# Designing a minibinder for a blue-light sensor protein

The target is a protein of the "sensors of blue-light using FAD" family from Alphaproteobacteria, possibly a single domain of it.

Target sequence: MLYHLLYISELKGDAPLDMDAIVQSSRDYNKEHHITGALWFDGTTFVQMLEGDRVALTAVLARIMRSNSHHKFELVFFEPAPERIFSDWSMAYYHASKDEQDIVKKFATDGTFKPRQMSAQSLVTFMRYLEMARHVSTANSI

Starting binder, 77 residues: SLEDYINKGIGKFAKMLQDAQGSSPSIVALPIKLMRRFLRAVRRRGSDSASDEAKAELERRIDEAERRLAERRAREQ

Modelled complex:
Amino acid sequence: MLYHLLYISELKGDAPLDMDAIVQSSRDYNKEHHITGALWFDGTTFVQMLEGDRVALTAVLARIMRSNSHHKFELVFFEPAPERIFSDWSMAYYHASKDEQDIVKKFATDGTFKPRQMSAQSLVTFMRYLEMARHVSTANSI
Amino acid sequence: SLEDYINKGIGKFAKMLQDAQGSSPSIVALPIKLMRRFLRAVRRRGSDSASDEAKAELERRIDEAERRLAERRAREQ
């Protein structure tokens, strides 16, 4: 049975992160374990959605929660899912200052994107719109 | 294939509209805008009968969604 989860967290301190290495490592792990998903990051806040088998997702979640690179962890949902949103992606990566700024602005309140104040449904809608915009952008590149 | 790629986009559009059910007109307008961009992008690709049929189906769905949104806005005047 397919499950999905979404969590929000924050970068801990000023420690520099090699986001390319983190994303590549996540892609390799996720491909091996049939996990799909996306990571959104704005320099401070992480929003990540993961889709896959419940046992595999639990193992990944535990590793994420033990990581020293972030804190203020909030699990928004972990539940059965009817389908994969990110079926083509072991990990789609979105940086707020570079990727899909128009979509982020549409979901912002008073000019500020506040994912911790969004409902679970709004966060899923946000993630679905990010994926579709990447799909559109891929069509331009092909 | 380009046909498969377009058909996948049509499926995503249907789900985006379903998710936006009951939402304000401005939220419903966003998937329509994204799909107009998608249609323009795939029209710049090559042409064969299968992909042309998928492009036509996508355009029909976009047009229908736009008509329903316009009718909704007109009734609220």

The site is mostly helical. Target Y129, M132, H135, V136 and A139 offer a largely nonpolar surface to binder helices 1 and 2, while target E83, D88, R128 and E131 form salt bridges with helix 1. Residues numbered 83 and above are always the target's.

All structures and binding outcomes here are computed, not measured. Each design makes its swaps on the baseline, the best design so far, and is compared with it.

## Design 1

What does A41I do in binder helix 2?

Prediction: It ranks better and becomes the baseline. Alanine touches only target A139, while isoleucine also reaches N140. Binder Y5 gains contact with I142, and R44 loses its hydrogen bond to N140. The larger nonpolar side chain probably covers this end of the site more fully.

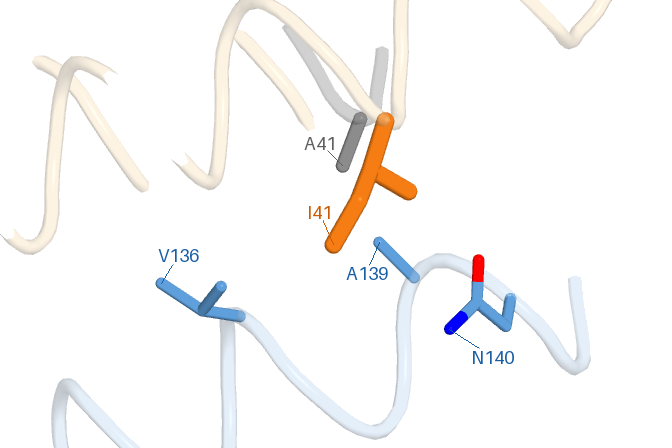
A41I near target V136, A139 and N140, with the old side chain gray, the new one orange and target residues blue. In every panel, a dashed line is a polar contact in that particular model; the discussion ignores those that don't recur across predictions.

## Design 2

How do M16D in helix 1 and I27T in helix 2 fare together?

Prediction: The design ranks far worse. Baseline M16 lies against target Y129 and M132, and I27 against K106, F107 and Y129. The variant cannot be placed reliably, but smaller, more polar side chains plausibly suit these surfaces poorly.

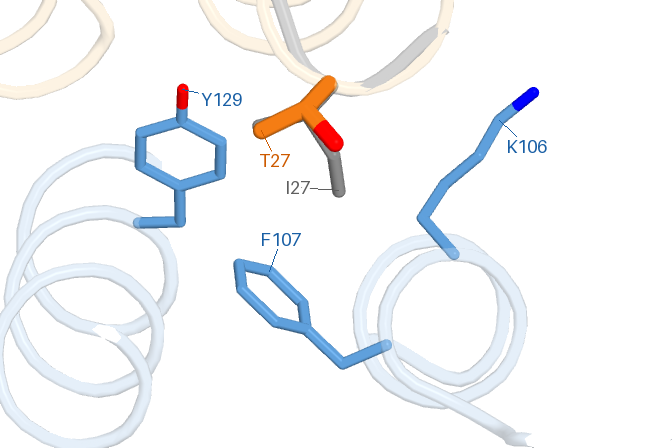
I27T, overlaid on the earlier design's pose, near target K106, F107 and Y129.

## Design 3

What follows from K15W in helix 1 with M35F in helix 2?

Prediction: The modelled interaction gets weaker. Tryptophan cannot keep K15's salt bridge to target E83, and a rigid ring may fit against M132 less well than flexible M35. With the binding arrangement uncertain, either swap could be responsible.

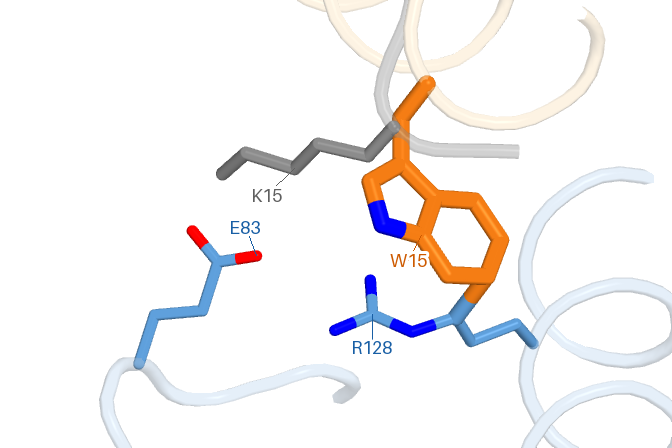
K15W beside target E83 and R128.

## Design 4

What happens with I41D alone?

Prediction: It ranks worse. No dependable pose emerges, but aspartate probably makes a poor substitute for isoleucine against target A139 and N140, because shielding a charge from water is costly.

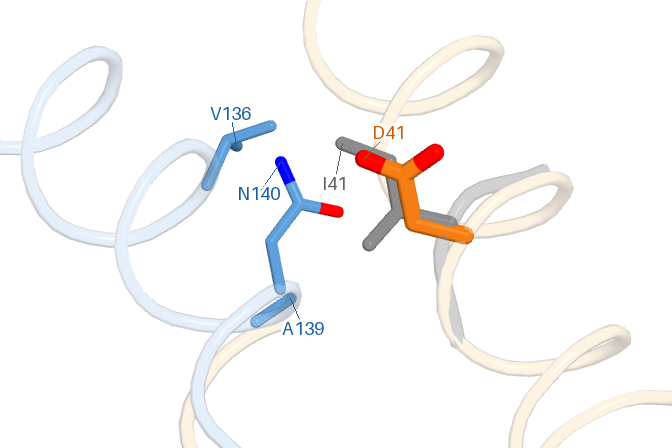
I41D near target V136, A139 and N140.

## Design 5

How does Y5W in helix 1 combine with M35E?

Prediction: The modelled interaction gets much weaker. Y5 rests against target H135, A139 and I142 and hydrogen-bonds to the backbone there, while M35 meets M132. The new pose is unresolved, so crowding by tryptophan and a charge beside M132 are both only possibilities.

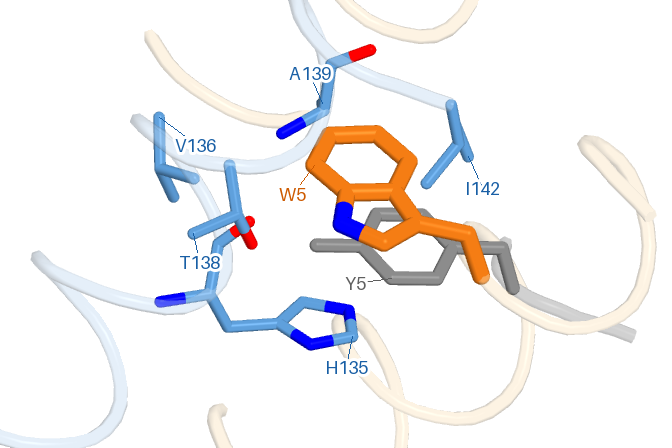
Y5W, overlaid on the earlier design's pose, near target H135, V136, T138, A139 and I142.

## Design 6

What about K12H in helix 1 with F38Y in helix 2?

Prediction: This pair ranks far worse. K12 forms a salt bridge with target E131, which shorter, mostly neutral histidine is unlikely to keep. Tyrosine adds a hydroxyl where F38 meets H135, V136 and A139. Either could matter, and the variant has no reliable placement.

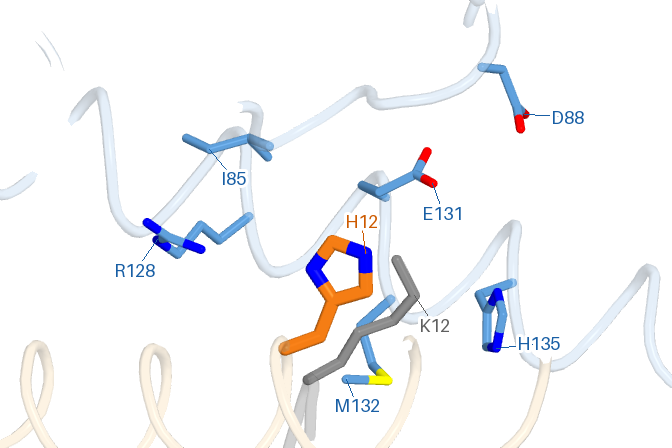
K12H near target I85, D88, R128, E131, M132 and H135.

## Design 7

What does R45F do in helix 2?

Prediction: The modelled interaction weakens. Phenylalanine still touches target I142 but loses arginine's hydrogen bonds to the backbone of A139 and I142. This position appears to need a hydrogen-bond donor.

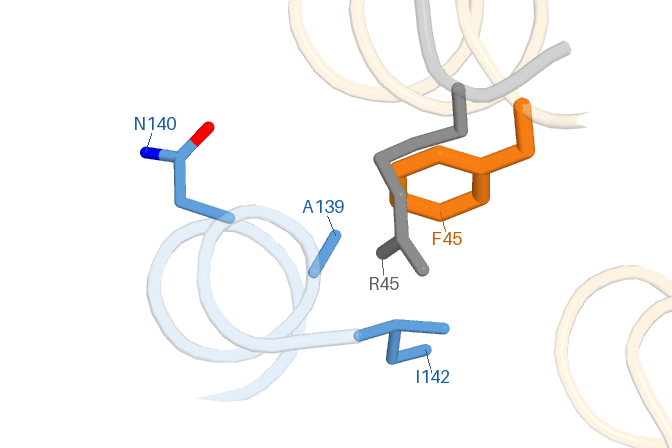
R45F beside target A139, N140 and I142.

## Design 8

How do P31R and I41H, both in helix 2, fare?

Prediction: They rank far worse. In the baseline, P31 sits against target Y129, and I41 against A139 and N140. Both replacements are bulkier and more polar, which may disturb the fit, though no trustworthy pose shows how.

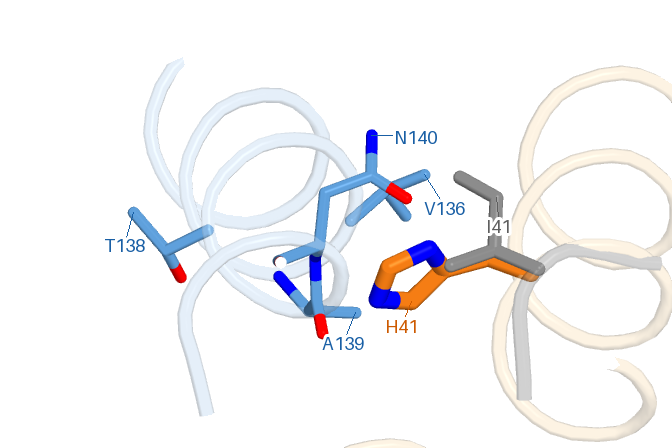
I41H, overlaid on the earlier design's pose, near target V136, T138, A139 and N140.

## Design 9

What happens with P31Y and I41N at the same positions?

Prediction: The ranking is about the same, so the baseline stays. Y31 keeps contact with target Y129 and hydrogen-bonds to the backbone of T125. N41 trades contact with A139 and N140 for a hydrogen bond to the backbone of V136. Binder I27 leaves Y129 as L34 reaches it. The gains and losses may cancel.

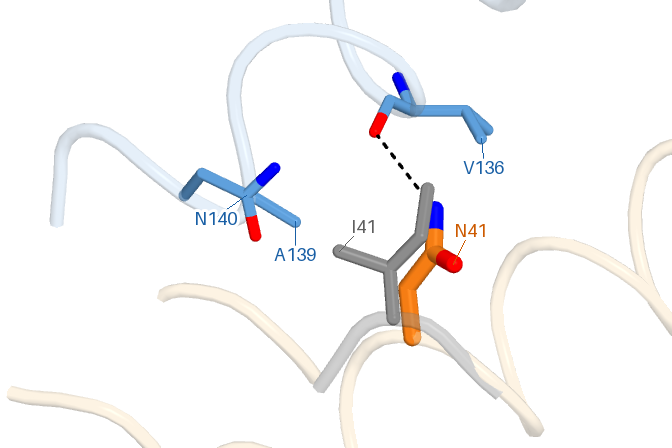
I41N near target V136, A139 and N140.

## Design 10

What comes of combining I41D with R45K?

Prediction: The design ranks worse. D41 only grazes target A139 and N140, while K45 keeps arginine's hydrogen bonds to the backbone of A139 and I142. Since I41D also loses ground alone, aspartate is the likelier cause.

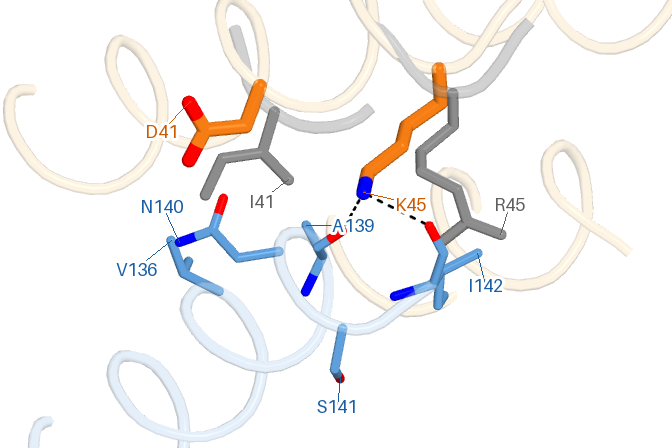
R45K and I41D near target V136, A139, N140, S141 and I142.

## Design 11

How do S26N and R37A behave in helix 2?

Prediction: The modelled interaction gets weaker. Asparagine, like serine, hardly reaches target K106, and alanine gives up R37's contact with V136. That loss may contribute, but the swaps are not tested separately.

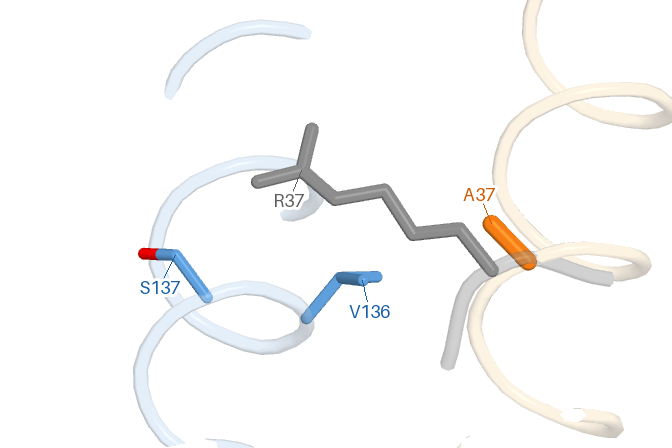
R37A near target V136 and S137.

## Design 12

What does R45K do by itself?

Prediction: It ranks better and is carried forward. Lysine hydrogen-bonds to the backbone of target N140 and I142, rather than A139 and I142, and now lies against N140 too. Binder P31 gains contact with M132 as K12 loses it. The smaller charged tip may fit this loop edge better.

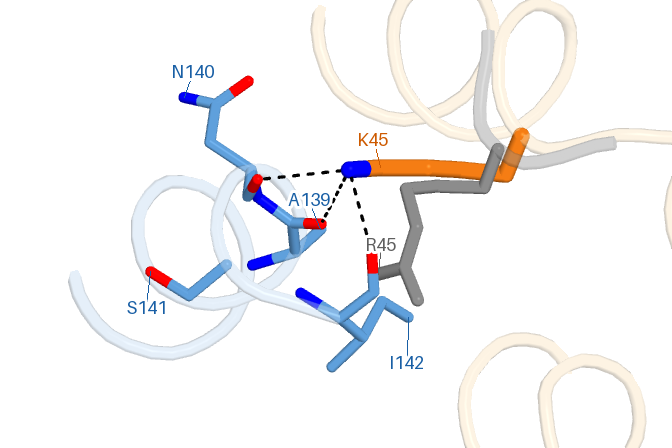
R45K beside target A139, N140, S141 and I142.

## Design 13

What follows from K12N with S26Y?

Prediction: The result ranks far worse. N12 touches target M132 but loses the E131 salt bridge and the H135 contact. Y26 leans on K106, while neighboring binder I27 leaves F107 and Y129. Either the missing charge or the added bulk could be costly.

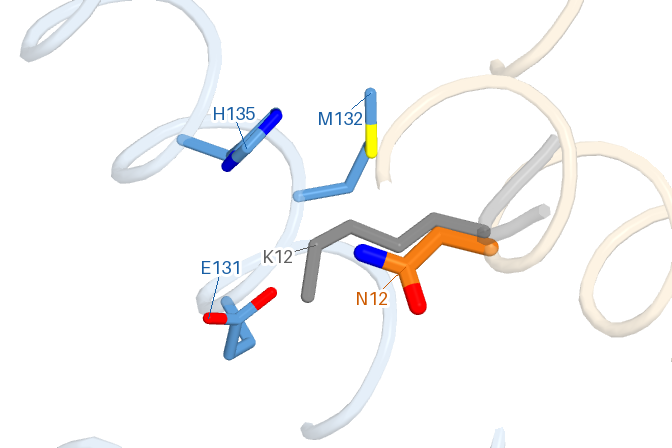
K12N near target E131, M132 and H135.

## Design 14

How do Y5F and R37N fare together?

Prediction: The modelled interaction gets stronger, and both swaps join the baseline. F5 keeps the ring contacts with target H135, T138, A139 and I142 and its own backbone hydrogen bond to H135, so tyrosine's hydroxyl seems dispensable. N37 only skims V136, which arginine touched more fully. The contacts do not explain the gain.

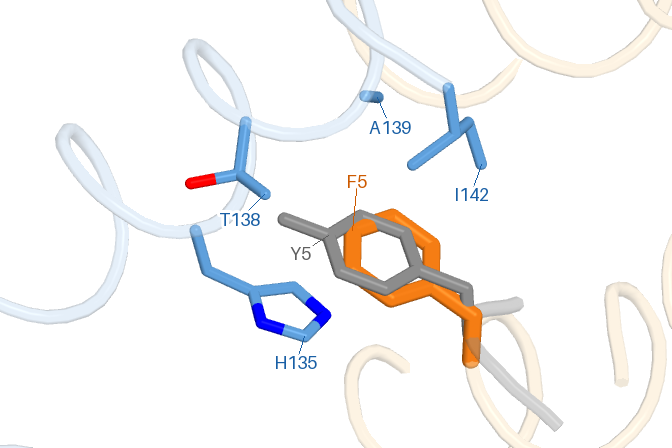
Y5F beside target H135, T138, A139 and I142.

## Design 15

What about K12R in helix 1 with L30F in helix 2?

Prediction: The modelled interaction gets much weaker. Yet R12 keeps the salt bridge to target E131 and adds another to D88, and F30 still meets I103, K106 and Y129. Binder K8 loses contact with H135, and K33 its salt bridge to D102. These shifts do not clearly account for so large a drop.

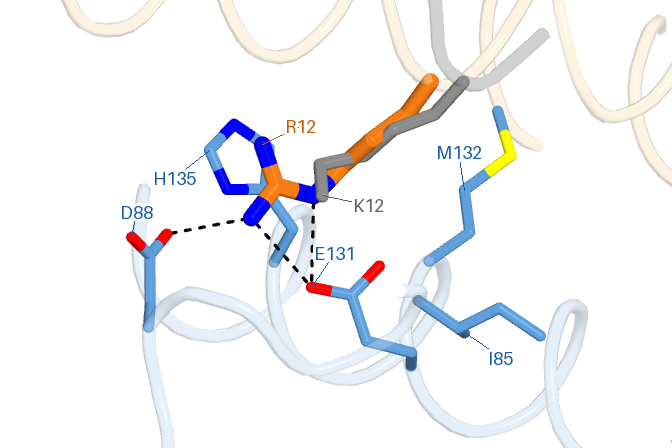
K12R near target I85, D88, E131, M132 and H135.

## Design 16

What does F38A do alone?

Prediction: It ranks worse. Phenylalanine spans target H135, V136 and A139, whereas alanine reaches only V136. Binder F5 also loses T138, and I41 loses N140, suggesting that the ring both covers the target and supports nearby contacts.

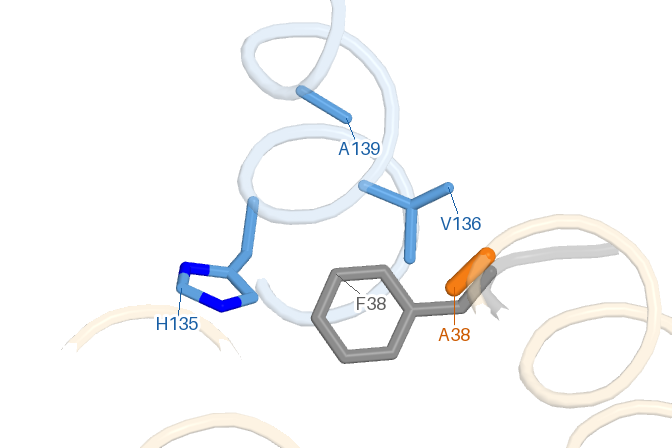
F38A beside target H135, V136 and A139.

## Design 17

How do S26L and N37L fare?

Prediction: The pair ranks worse. L26 still scarcely meets target K106, L37 makes fuller contact with V136, and binder K33 loses its salt bridge to D102. The cause is unclear, but contact between position 37 and V136 does not track the ranking.

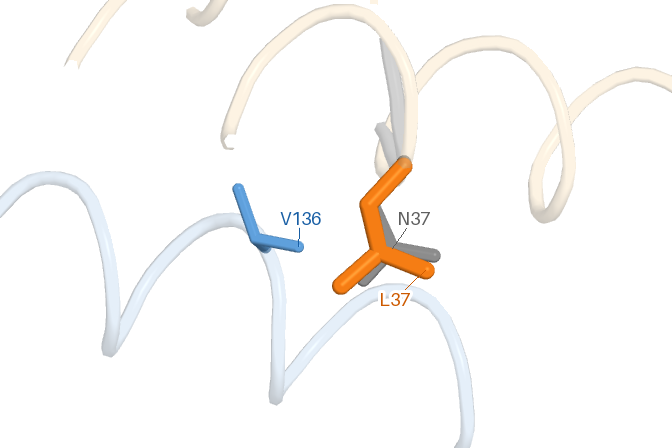
N37L beside target V136.

## Design 18

What happens with K15R and M16F in helix 1?

Prediction: The design ranks better, and both swaps are kept. R15 preserves the salt bridge to target E83, although it sits near the like charge of R128. F16 keeps methionine's contacts with R128, Y129 and M132 and adds T125. Binder L34 reaches Y129 as I27 leaves it. Broader coverage by the ring may help, but neither swap is isolated.

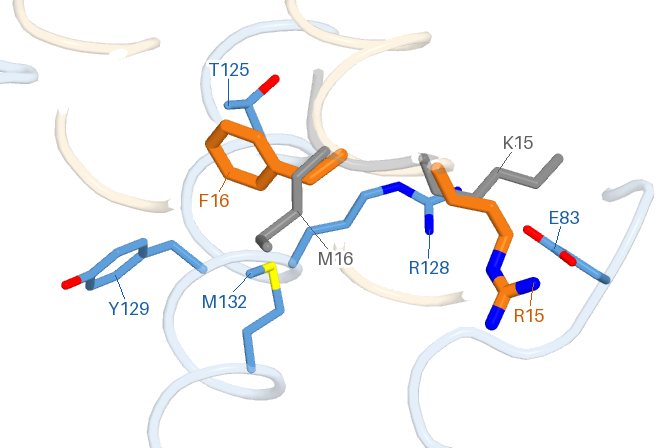
M16F and K15R near target E83, T125, R128, Y129 and M132.

## Design 19

What do D19S in helix 1 and S23E in the following loop do?

Prediction: The modelled interaction strengthens, and this becomes the baseline. S19 gives up aspartate's salt bridge to target R128 but hydrogen-bonds to Q121 and T125 through both side chain and backbone. E23 hydrogen-bonds to S122, where serine had no lasting contact. Together, these bonds plausibly outweigh the lost salt bridge.

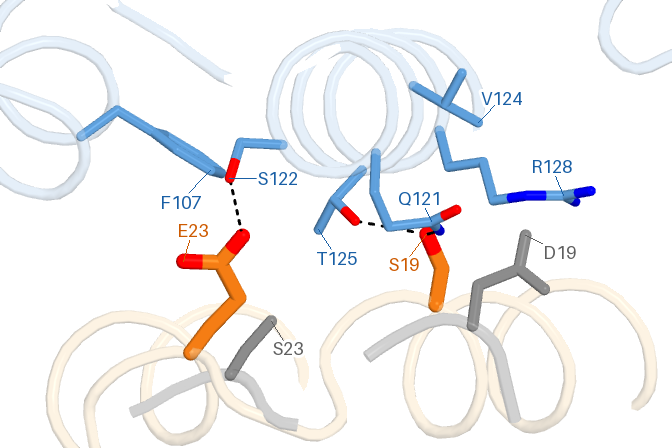
D19S and S23E near target F107, Q121, S122, V124, T125 and R128.

## The final design

The best overall is design 19, carrying Y5F, K15R, M16F, D19S, S23E, R37N, A41I and R45K. It ranks far better than the start, and its interface is predicted with confidence.

Final sequence: SLEDFINKGIGKFARFLQSAQGESPSIVALPIKLMRNFLRIVRRKGSDSASDEAKAELERRIDEAERRLAERRAREQ

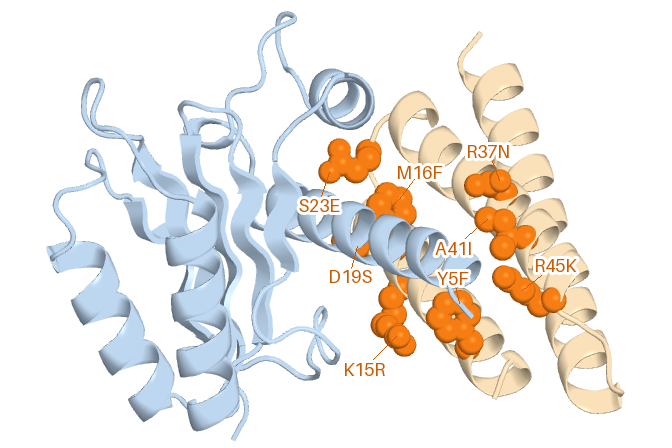
The final complex, with the target pale blue, the binder pale orange and side chains that differ from the start as orange spheres.

## What this target wants

The predictions favor nonpolar coverage along the target helix from Y129 to A139. Binder F5, F16 and F38 supply rings, while I27, L30, P31, L34 and M35 line a surface extending to target I103, K106 and F107. Single swaps support a large ring at 38 and isoleucine over alanine or aspartate at 41, although asparagine there is tolerated alongside Y31.

Around that core, they favor matched polar partners: lysine at 12 for target E131, a positive charge at 15 for E83, serine at 19 and glutamate at 23 for Q121, T125 and S122, and lysine at 45 for the backbone near I142.

They disfavor aspartate at 41, alanine at 38 and phenylalanine at 45. Acidic residues at 16 or 35 and every replacement tried at 12 or 26 also appear only in designs that rank worse, but always with another swap, so those warnings are less certain.